The target is a transcriptional regulator of the BadM/Rrf2 family from Eubacteriales.

Target sequence: MRISTRGRYGLRAIVDLAVYSKGGYTALNSIAERQGISEKYLEQVFNALKKAGMVKSVKGSRGGYILACDSASTTVGDVLRVLEGELSVVEPSQKETGMQDAMEKFLEKNVWSKINDRINSVLNSITIEDLVNEYRKMMEASSLIYYI

Starting minibinder: SAELADDAMYSEMLLDDLQYGTIDPREGRRELRKALRRMRGEDPDAVDAASLAADLADIEEELRRRAQ

Predicted starting complex, target first:
């Protein structure tokens, strides 16, 4: 299983928005600069998030965005499903023929679907707010180490 | 330049999205072609049949290479 570039960079971008937005909006180029992501690529990602109601664009041509979802109830799983669709460790097989498919379907039910359930459970348990709080704690710890 | 660096990153990210099916195939190819042409100093909106066919063939070859 692989989380795509879209999922990885999209998650970084929405968390950056949540961390650095203080009741206002954040310019897309600021996120691009901080995260080292193409601004043109972020436009594509944020269009998808906007269609899903997770962010809103600010009127004008500045590429400014605000978080439009409740960070306390929006999960990493929610974000990844918008950007990548459903996550699975294996590609679904739909060529239903003969005994070869029987073993594949057996393993799908008894192994792969259980792994998928655990992965989705973890992703659905981590909120954007959790990540913001943990990130800020990490930044506080780094500042103390620098001075000590 | 800053524009060239951004297009280099953009094209790489679009190639990944096309490879994994996380972008509409037609939109992804169109945007990728534009980025590649900008990096070559060519008109990103050129629609002549020869340049379109050549650019799309290059894109398909690169996608095929990444699928290995």
């Amino acid at each position: 299983m692989r989380i795509s570039t879209r999922g990885r960079y999209g998650l970084r971008a929405i968390v950056d928005l949540a961390v650095y937005s203080k009741g206002g909006y954040t310019a897309l180029n600021s996120i691009a600069e901080r995260q080292g992501i193409s601004e043109k690529y972020l436009e594509q990602v944020f269009n998808a998030l906007k269609k899903a109601g997770m962010v809103k664009s600010v009127k004008g041509s500045r590429g400014g965005y605000i978080l439009a979802c409740d960070s306390a109830s929006t999960t990493v799983g929610d974000v990844l499903r918008v950007l990548e669709g459903e996550l699975s460790v294996v590609e679904p097989s739909q060529k239903e023929t003969g005994m070869q498919d029987a073993m594949e379907k057996f393993l799908e039910k008894n192994v792969w679907s259980k792994i998928n359930d655990r992965i989705n459970s973890v992703l659905n348990s981590i909120t954007i707010e959790d990540l913001v709080n943990e990130y800020r704690k990490m930044m506080e710890a780094s500042s103390l180490i620098y001075y000590i | 330049s800053a524009e060239l660096a951004d297009d280099a990153m953009y094209s790489e990210m679009l190639l990944d999205d096309l490879q994994y099916g996380t972008i509409d195939p037609r939109e992804g190819r169109r945007e990728l072609r534009k980025a590649l042409r900008r990096m070559r100093g060519e008109d990103p909106d050129a629609v002549d049949a020869a340049s379109l066919a050549a650019d799309l063939a290059d894109i398909e070859e690169e996608l095929r290479r990444r699928a290995q």

All structures and outcomes here were computed rather than measured, with each swap's effect on binding judged by how a model scored the interface.

## Step 1: D6→F

The swap D6→F, in the binder's first helix, gave a design that was far inferior to the start by the score. The aspartate had packed against the target's S38, hydrogen-bonded to it and to the backbone of E39, and formed a salt bridge with K40. With phenylalanine, the complex could not be modelled with confidence. An aromatic ring offers neither the charge nor the oxygens for those bonds, which probably explains the loss. The starting design remained the running best.

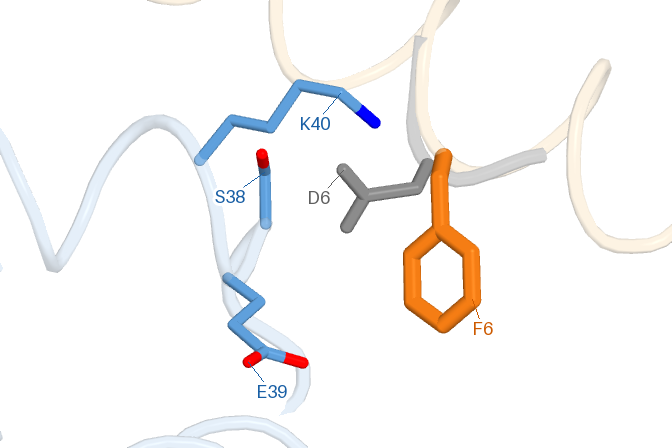
D6→F laid onto the earlier design's pose beside target S38, E39 and K40, with the old side chain gray, the new one orange and the target's residues blue. The close-ups each come from a single predicted structure, whose polar contacts are dashed; a bond that most other predictions lack is treated as absent in the text.

## Step 2: D17→W

Further along the same helix, D17→W was expected to hurt binding badly. The binder's D17 had lain against the target's R6 and Y41, making a salt bridge with the arginine and a hydrogen bond with the tyrosine. The variant had no reliable predicted placement. Tryptophan removed the charge and added much bulk, and this step alone could not separate the two effects. The swap was dropped.

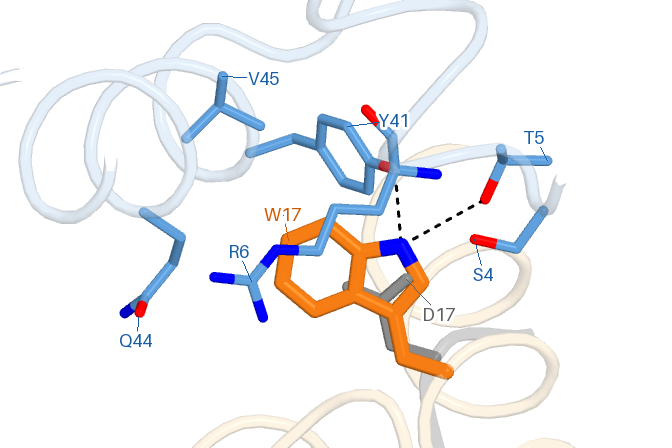
D17→W with target residues including R6, Y41, Q44 and V45.

## Step 3: Y10→I

With Y10→I, also in the first helix, the design was expected to be a much weaker binder. The tyrosine had rested on the target's K40 and Y41 and hydrogen-bonded to Q44, whereas the isoleucine variant yielded no trustworthy model of the complex. Isoleucine is shorter, branches close to the backbone and has no hydroxyl, so hydrophobic character alone seemed unable to replace a long, flat ring with a polar tip. Y10 stayed.

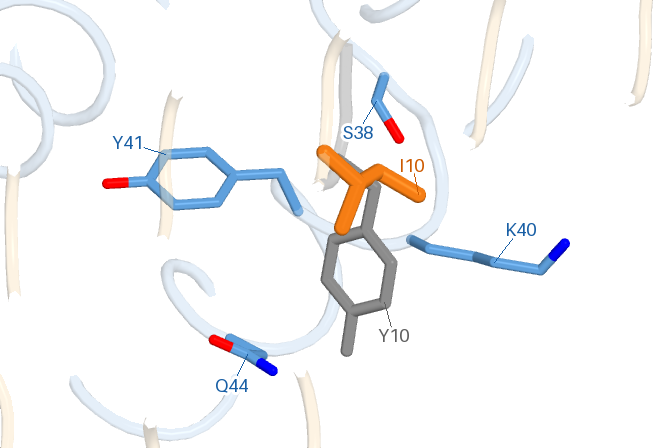
Y10→I with target S38, K40, Y41 and Q44.

## Step 4: D17→E

The swap D17→E left the score about where it was. Glutamate kept the salt bridge with the target's R6 and both the hydrogen bond and the packing with Y41, though it no longer packed on R6. Elsewhere, binder Y10 gained packing against target Q44, and binder D16 lost its hydrogen bond to the backbone of target T5. The site apparently tolerated one extra methylene as long as the carboxylate remained. With no clear gain, the running best kept its aspartate.

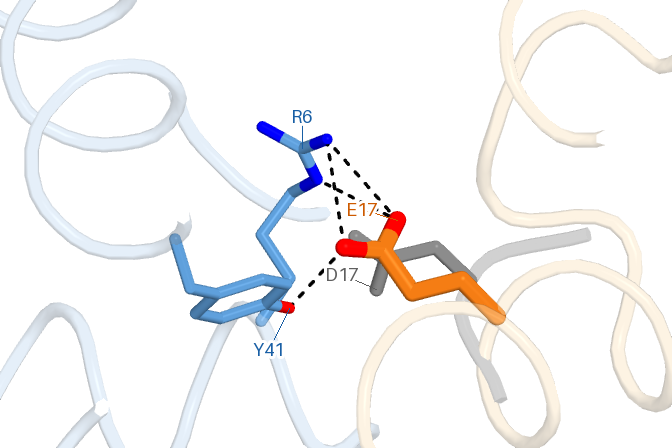
D17→E with target R6 and Y41.

## Step 5: D17→G

By the score, D17→G was plainly inferior to the running best. Glycine has no side chain with which to reach the target's R6 or Y41, and no convincing complex emerged. Since a loss appeared here without any added bulk, the acid itself probably mattered, although glycine's tendency to loosen a helix may have contributed. The swap was discarded.

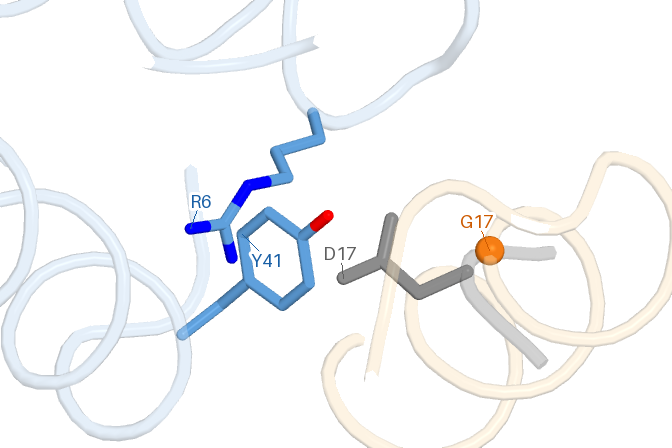
D17→G with target R6 and Y41.

## Step 6: E31→R

In the binder's second helix, E31→R made no appreciable difference to predicted binding. The glutamate had only grazed the target's Q44, while the longer arginine packed against it and formed a hydrogen bond. Binder D16 again lost its bond to the backbone of target T5. The changes may have offset each other, or a flexible polar contact at the rim may simply have been worth little. The swap was not carried forward.

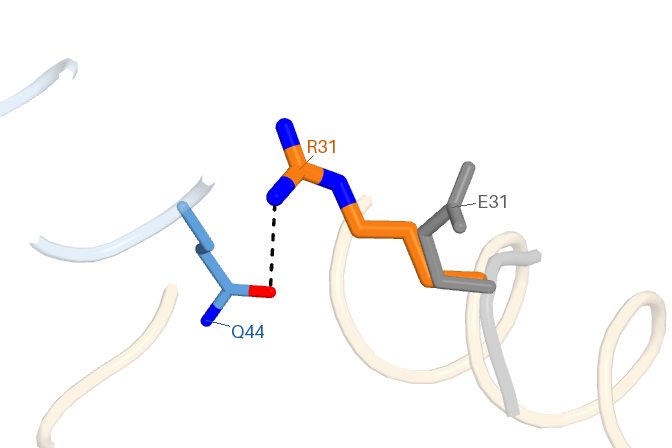
E31→R with target Q44.

## Step 7: M13→F

Back in the first helix, M13→F scored about level with the running best. The methionine had packed against the target's T5, Y9, I37, S38 and Y41, and phenylalanine touched the same residues. This largely nonpolar patch seemed to have room for a ring without rewarding it, so M13 remained.

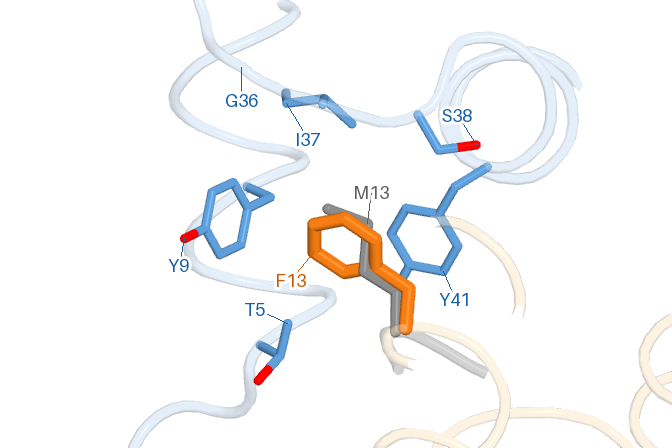
M13→F with target T5, Y9, G36, I37, S38 and Y41.

## Step 8: M13→L

The swap M13→L was expected to make a much stronger binder. Leucine kept the packing against the target's Y9 and Y41 but gave up methionine's contacts with T5, I37 and S38. Binder Y10 gained packing on target Q44, while binder D16 lost both its packing on target T5 and its bond to that residue's backbone.

The contacts alone did not explain so large a gain. One possibility is that leucine, which favors helices and is less flexible than methionine and less bulky than phenylalanine, sat more neatly against the two tyrosines. Touching more of the target did not necessarily mean fitting it better. This design became the running best.

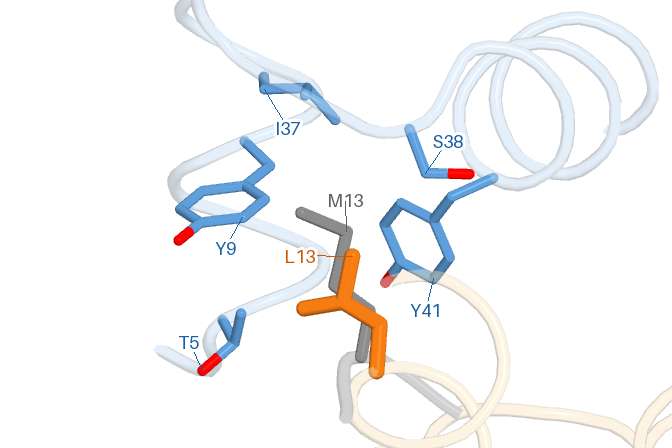
M13→L with target T5, Y9, I37, S38 and Y41.

## Step 9: D6→L

Made on the design carrying L13, D6→L was expected to hurt binding severely. The aspartate's hydrogen bonds to target S38 and the E39 backbone, and its salt bridge with K40, were all beyond leucine's chemistry, and the model could not place the variant with confidence. Leucine is much closer to aspartate in shape than phenylalanine is, so the two results together pointed to the missing carboxylate more than to size. D6 was retained.

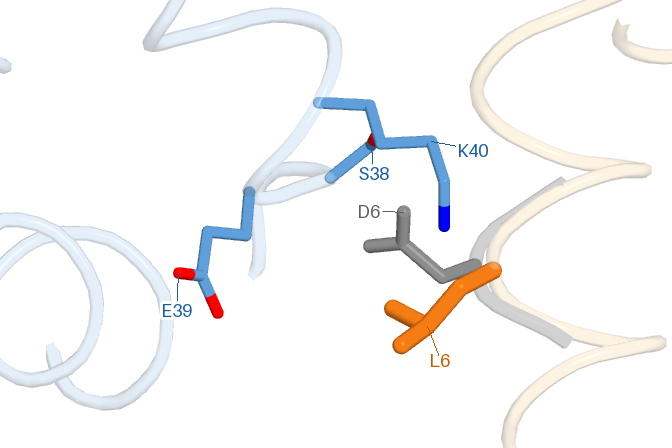
D6→L laid onto the earlier design's pose, with target S38, E39 and K40.

## Step 10: T22→S

In the loop between the binder's helices, T22→S produced a design that was clearly inferior by the score. Threonine had hydrogen-bonded through its backbone to the target's R6 and packed against both R6 and E84. Serine preserved the interactions with R6 but lost touch with E84. The two side chains differ only by a methyl group, which presumably filled a small space or helped hold the loop in shape. The running best kept T22.

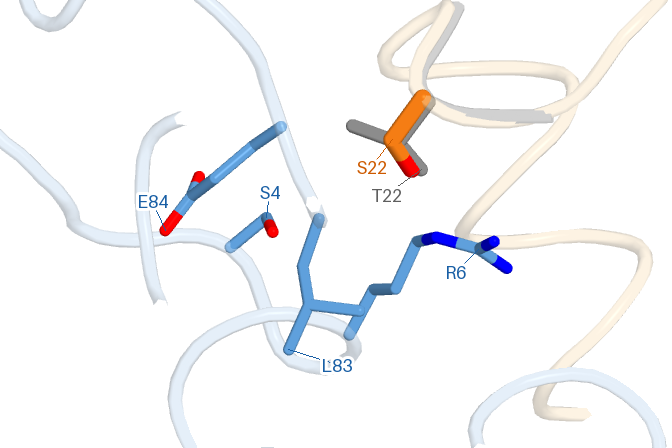
T22→S with target S4, R6, L83 and E84.

## Step 11: D17→W

Tried now alongside L13, D17→W was again expected to give a far weaker binder. The aspartate's salt bridge with target R6 and hydrogen bond with Y41 were removed, and the predicted complex was once more unreliable. Whatever leucine contributed one helical turn away, it did not make up for this swap, which was set aside.

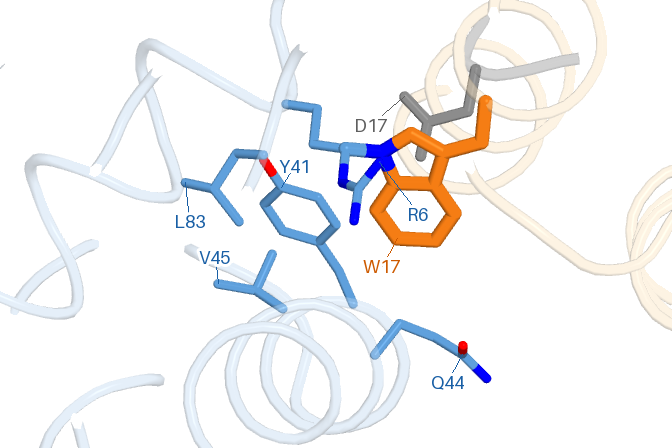
D17→W with target R6, Y41, Q44, V45 and L83.

## Step 12: D17→F

The swap D17→F was far inferior to the running best by the score. Aromatic rings can stack against arginine and tyrosine, but replacing the acid beside target R6 and Y41 with this one left no dependable binding pose. Among the replacements at this position, only glutamate had held level, and both aromatics had fared worse than glycine. That pattern suggested a need for negative charge, with a further penalty for bulk. D17 stayed in place.

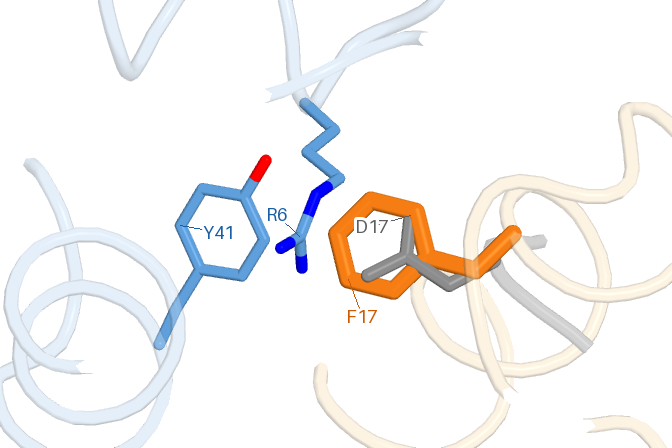
D17→F with target R6 and Y41.

## Step 13: Y20→D

At the end of the first helix, Y20→D was expected to help binding by a clear margin. In the running best, the tyrosine had only packed against the target's R2. Aspartate formed a salt bridge with that arginine and packed on S4. Elsewhere, binder D16 regained its packing on target T5, and binder D6 added a backbone hydrogen bond to target S38.

A short acid probably suited this polar, positively charged end of the target better than a large ring did, and the distant gain hinted that the whole helix had settled slightly differently. The design with both L13 and D20 became the running best.

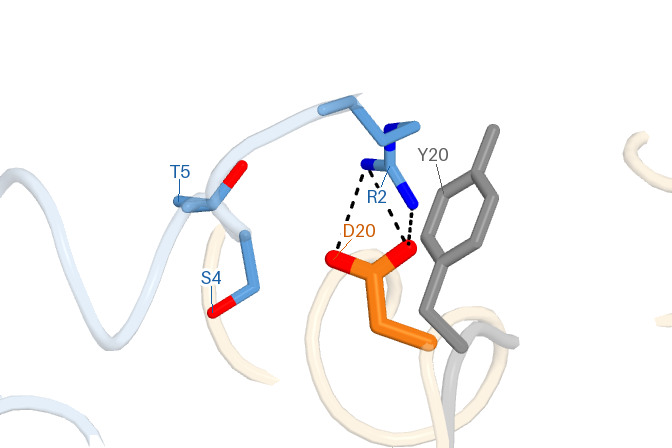
Y20→D with target R2, S4 and T5.

## Step 14: T22→W

A much weaker binder was expected from the loop swap T22→W. Tryptophan still packed against the target's R6 and E84 and also reached S4, but threonine's backbone hydrogen bond to R6 disappeared. Binder D16 lost its hydrogen bond and packing with target T5, and binder D20 lost its packing on S4. The large ring probably pushed the loop and the neighboring helix end out of position. With serine apparently too small and tryptophan too large, threonine was kept.

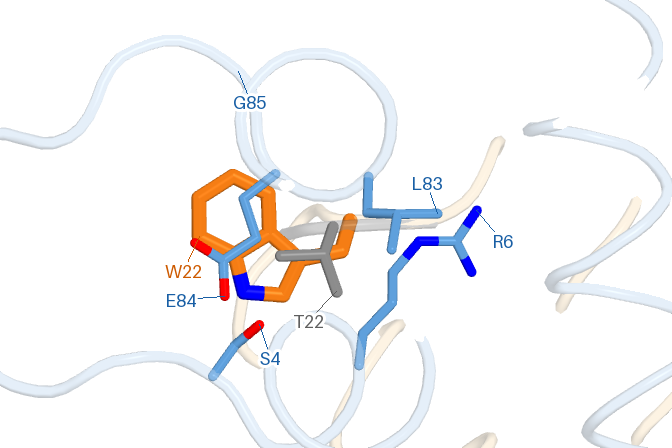
T22→W with target S4, R6, L83, E84 and G85.

## Step 15: R38→V

In the binder's second helix, R38→V was expected to hurt a great deal. The arginine had packed against the target's K40, despite bringing two positive charges close together, and valine made no lasting contact with the target. Binder D6 also lost its salt bridge with K40 and its backbone hydrogen bond to target S38.

The arginine may have helped position D6 and K40, contributing more than the repulsion cost. Valine is also a poorer helix former, so the cause remained uncertain. The swap was not kept.

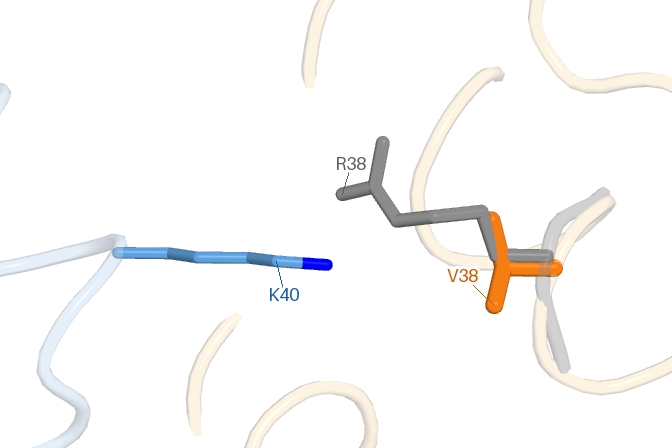
R38→V with target K40.

## Step 16: D16→S

The swap D16→S, in the first helix, was neutral by the score. Serine kept the hydrogen bond to the target's T5 but lost the aspartate's packing against it, and binder D20 no longer packed on target S4. A small hydrogen-bonding group seemed sufficient here, with no evident need for a charge. The running best was unchanged.

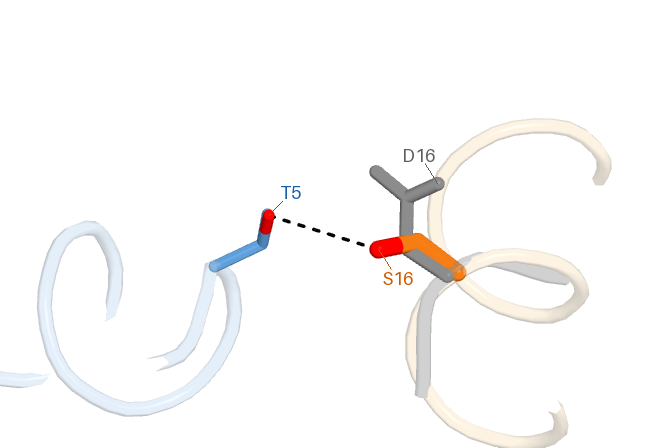
D16→S with target T5.

## The best design

The best design overall came from step 13 and carried M13→L and Y20→D. It was far superior to the start by the score, and its interface was predicted with confidence.

Final sequence: SAELADDAMYSELLLDDLQDGTIDPREGRRELRKALRRMRGEDPDAVDAASLAADLADIEEELRRRAQ

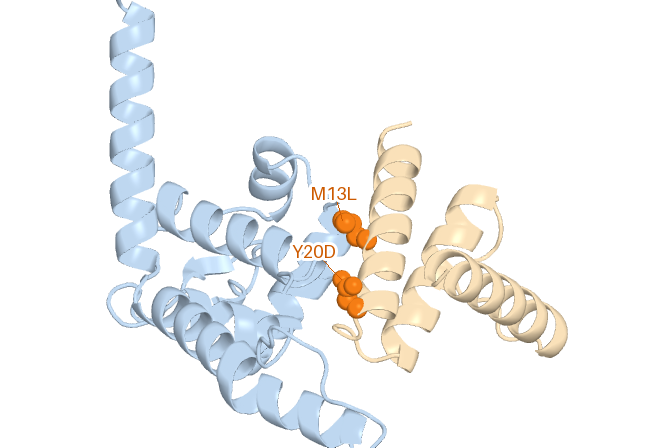
The whole final complex, with the target pale blue, the binder pale orange and the side chains that differ from the start as orange spheres.

## What this target wants

The predictions favor a helix that sets acids against the target's basic residues. Binder D6 meets target K40 and the S38–E39 segment, an acid at binder position 17 meets target R6 and Y41, and binder D20 meets target R2. The binder's E3 and D7 also pair with K40, though neither was varied.

Between the acids, the predictions favor tyrosine at binder position 10, against target K40, Y41 and Q44, and leucine at position 13, against target Y9 and Y41. They also favor threonine at loop position 22, beside target R6 and E84, and keeping the binder's R38 despite its like charge with K40. Binder positions 16 and 31 appeared more forgiving, each accepting the polar alternative tried.

The swaps to avoid, by these predictions, are nonpolar side chains at binder position 6, aromatics or glycine at 17, short branched residues at 10 or 38, and either trimming or greatly enlarging the threonine at 22.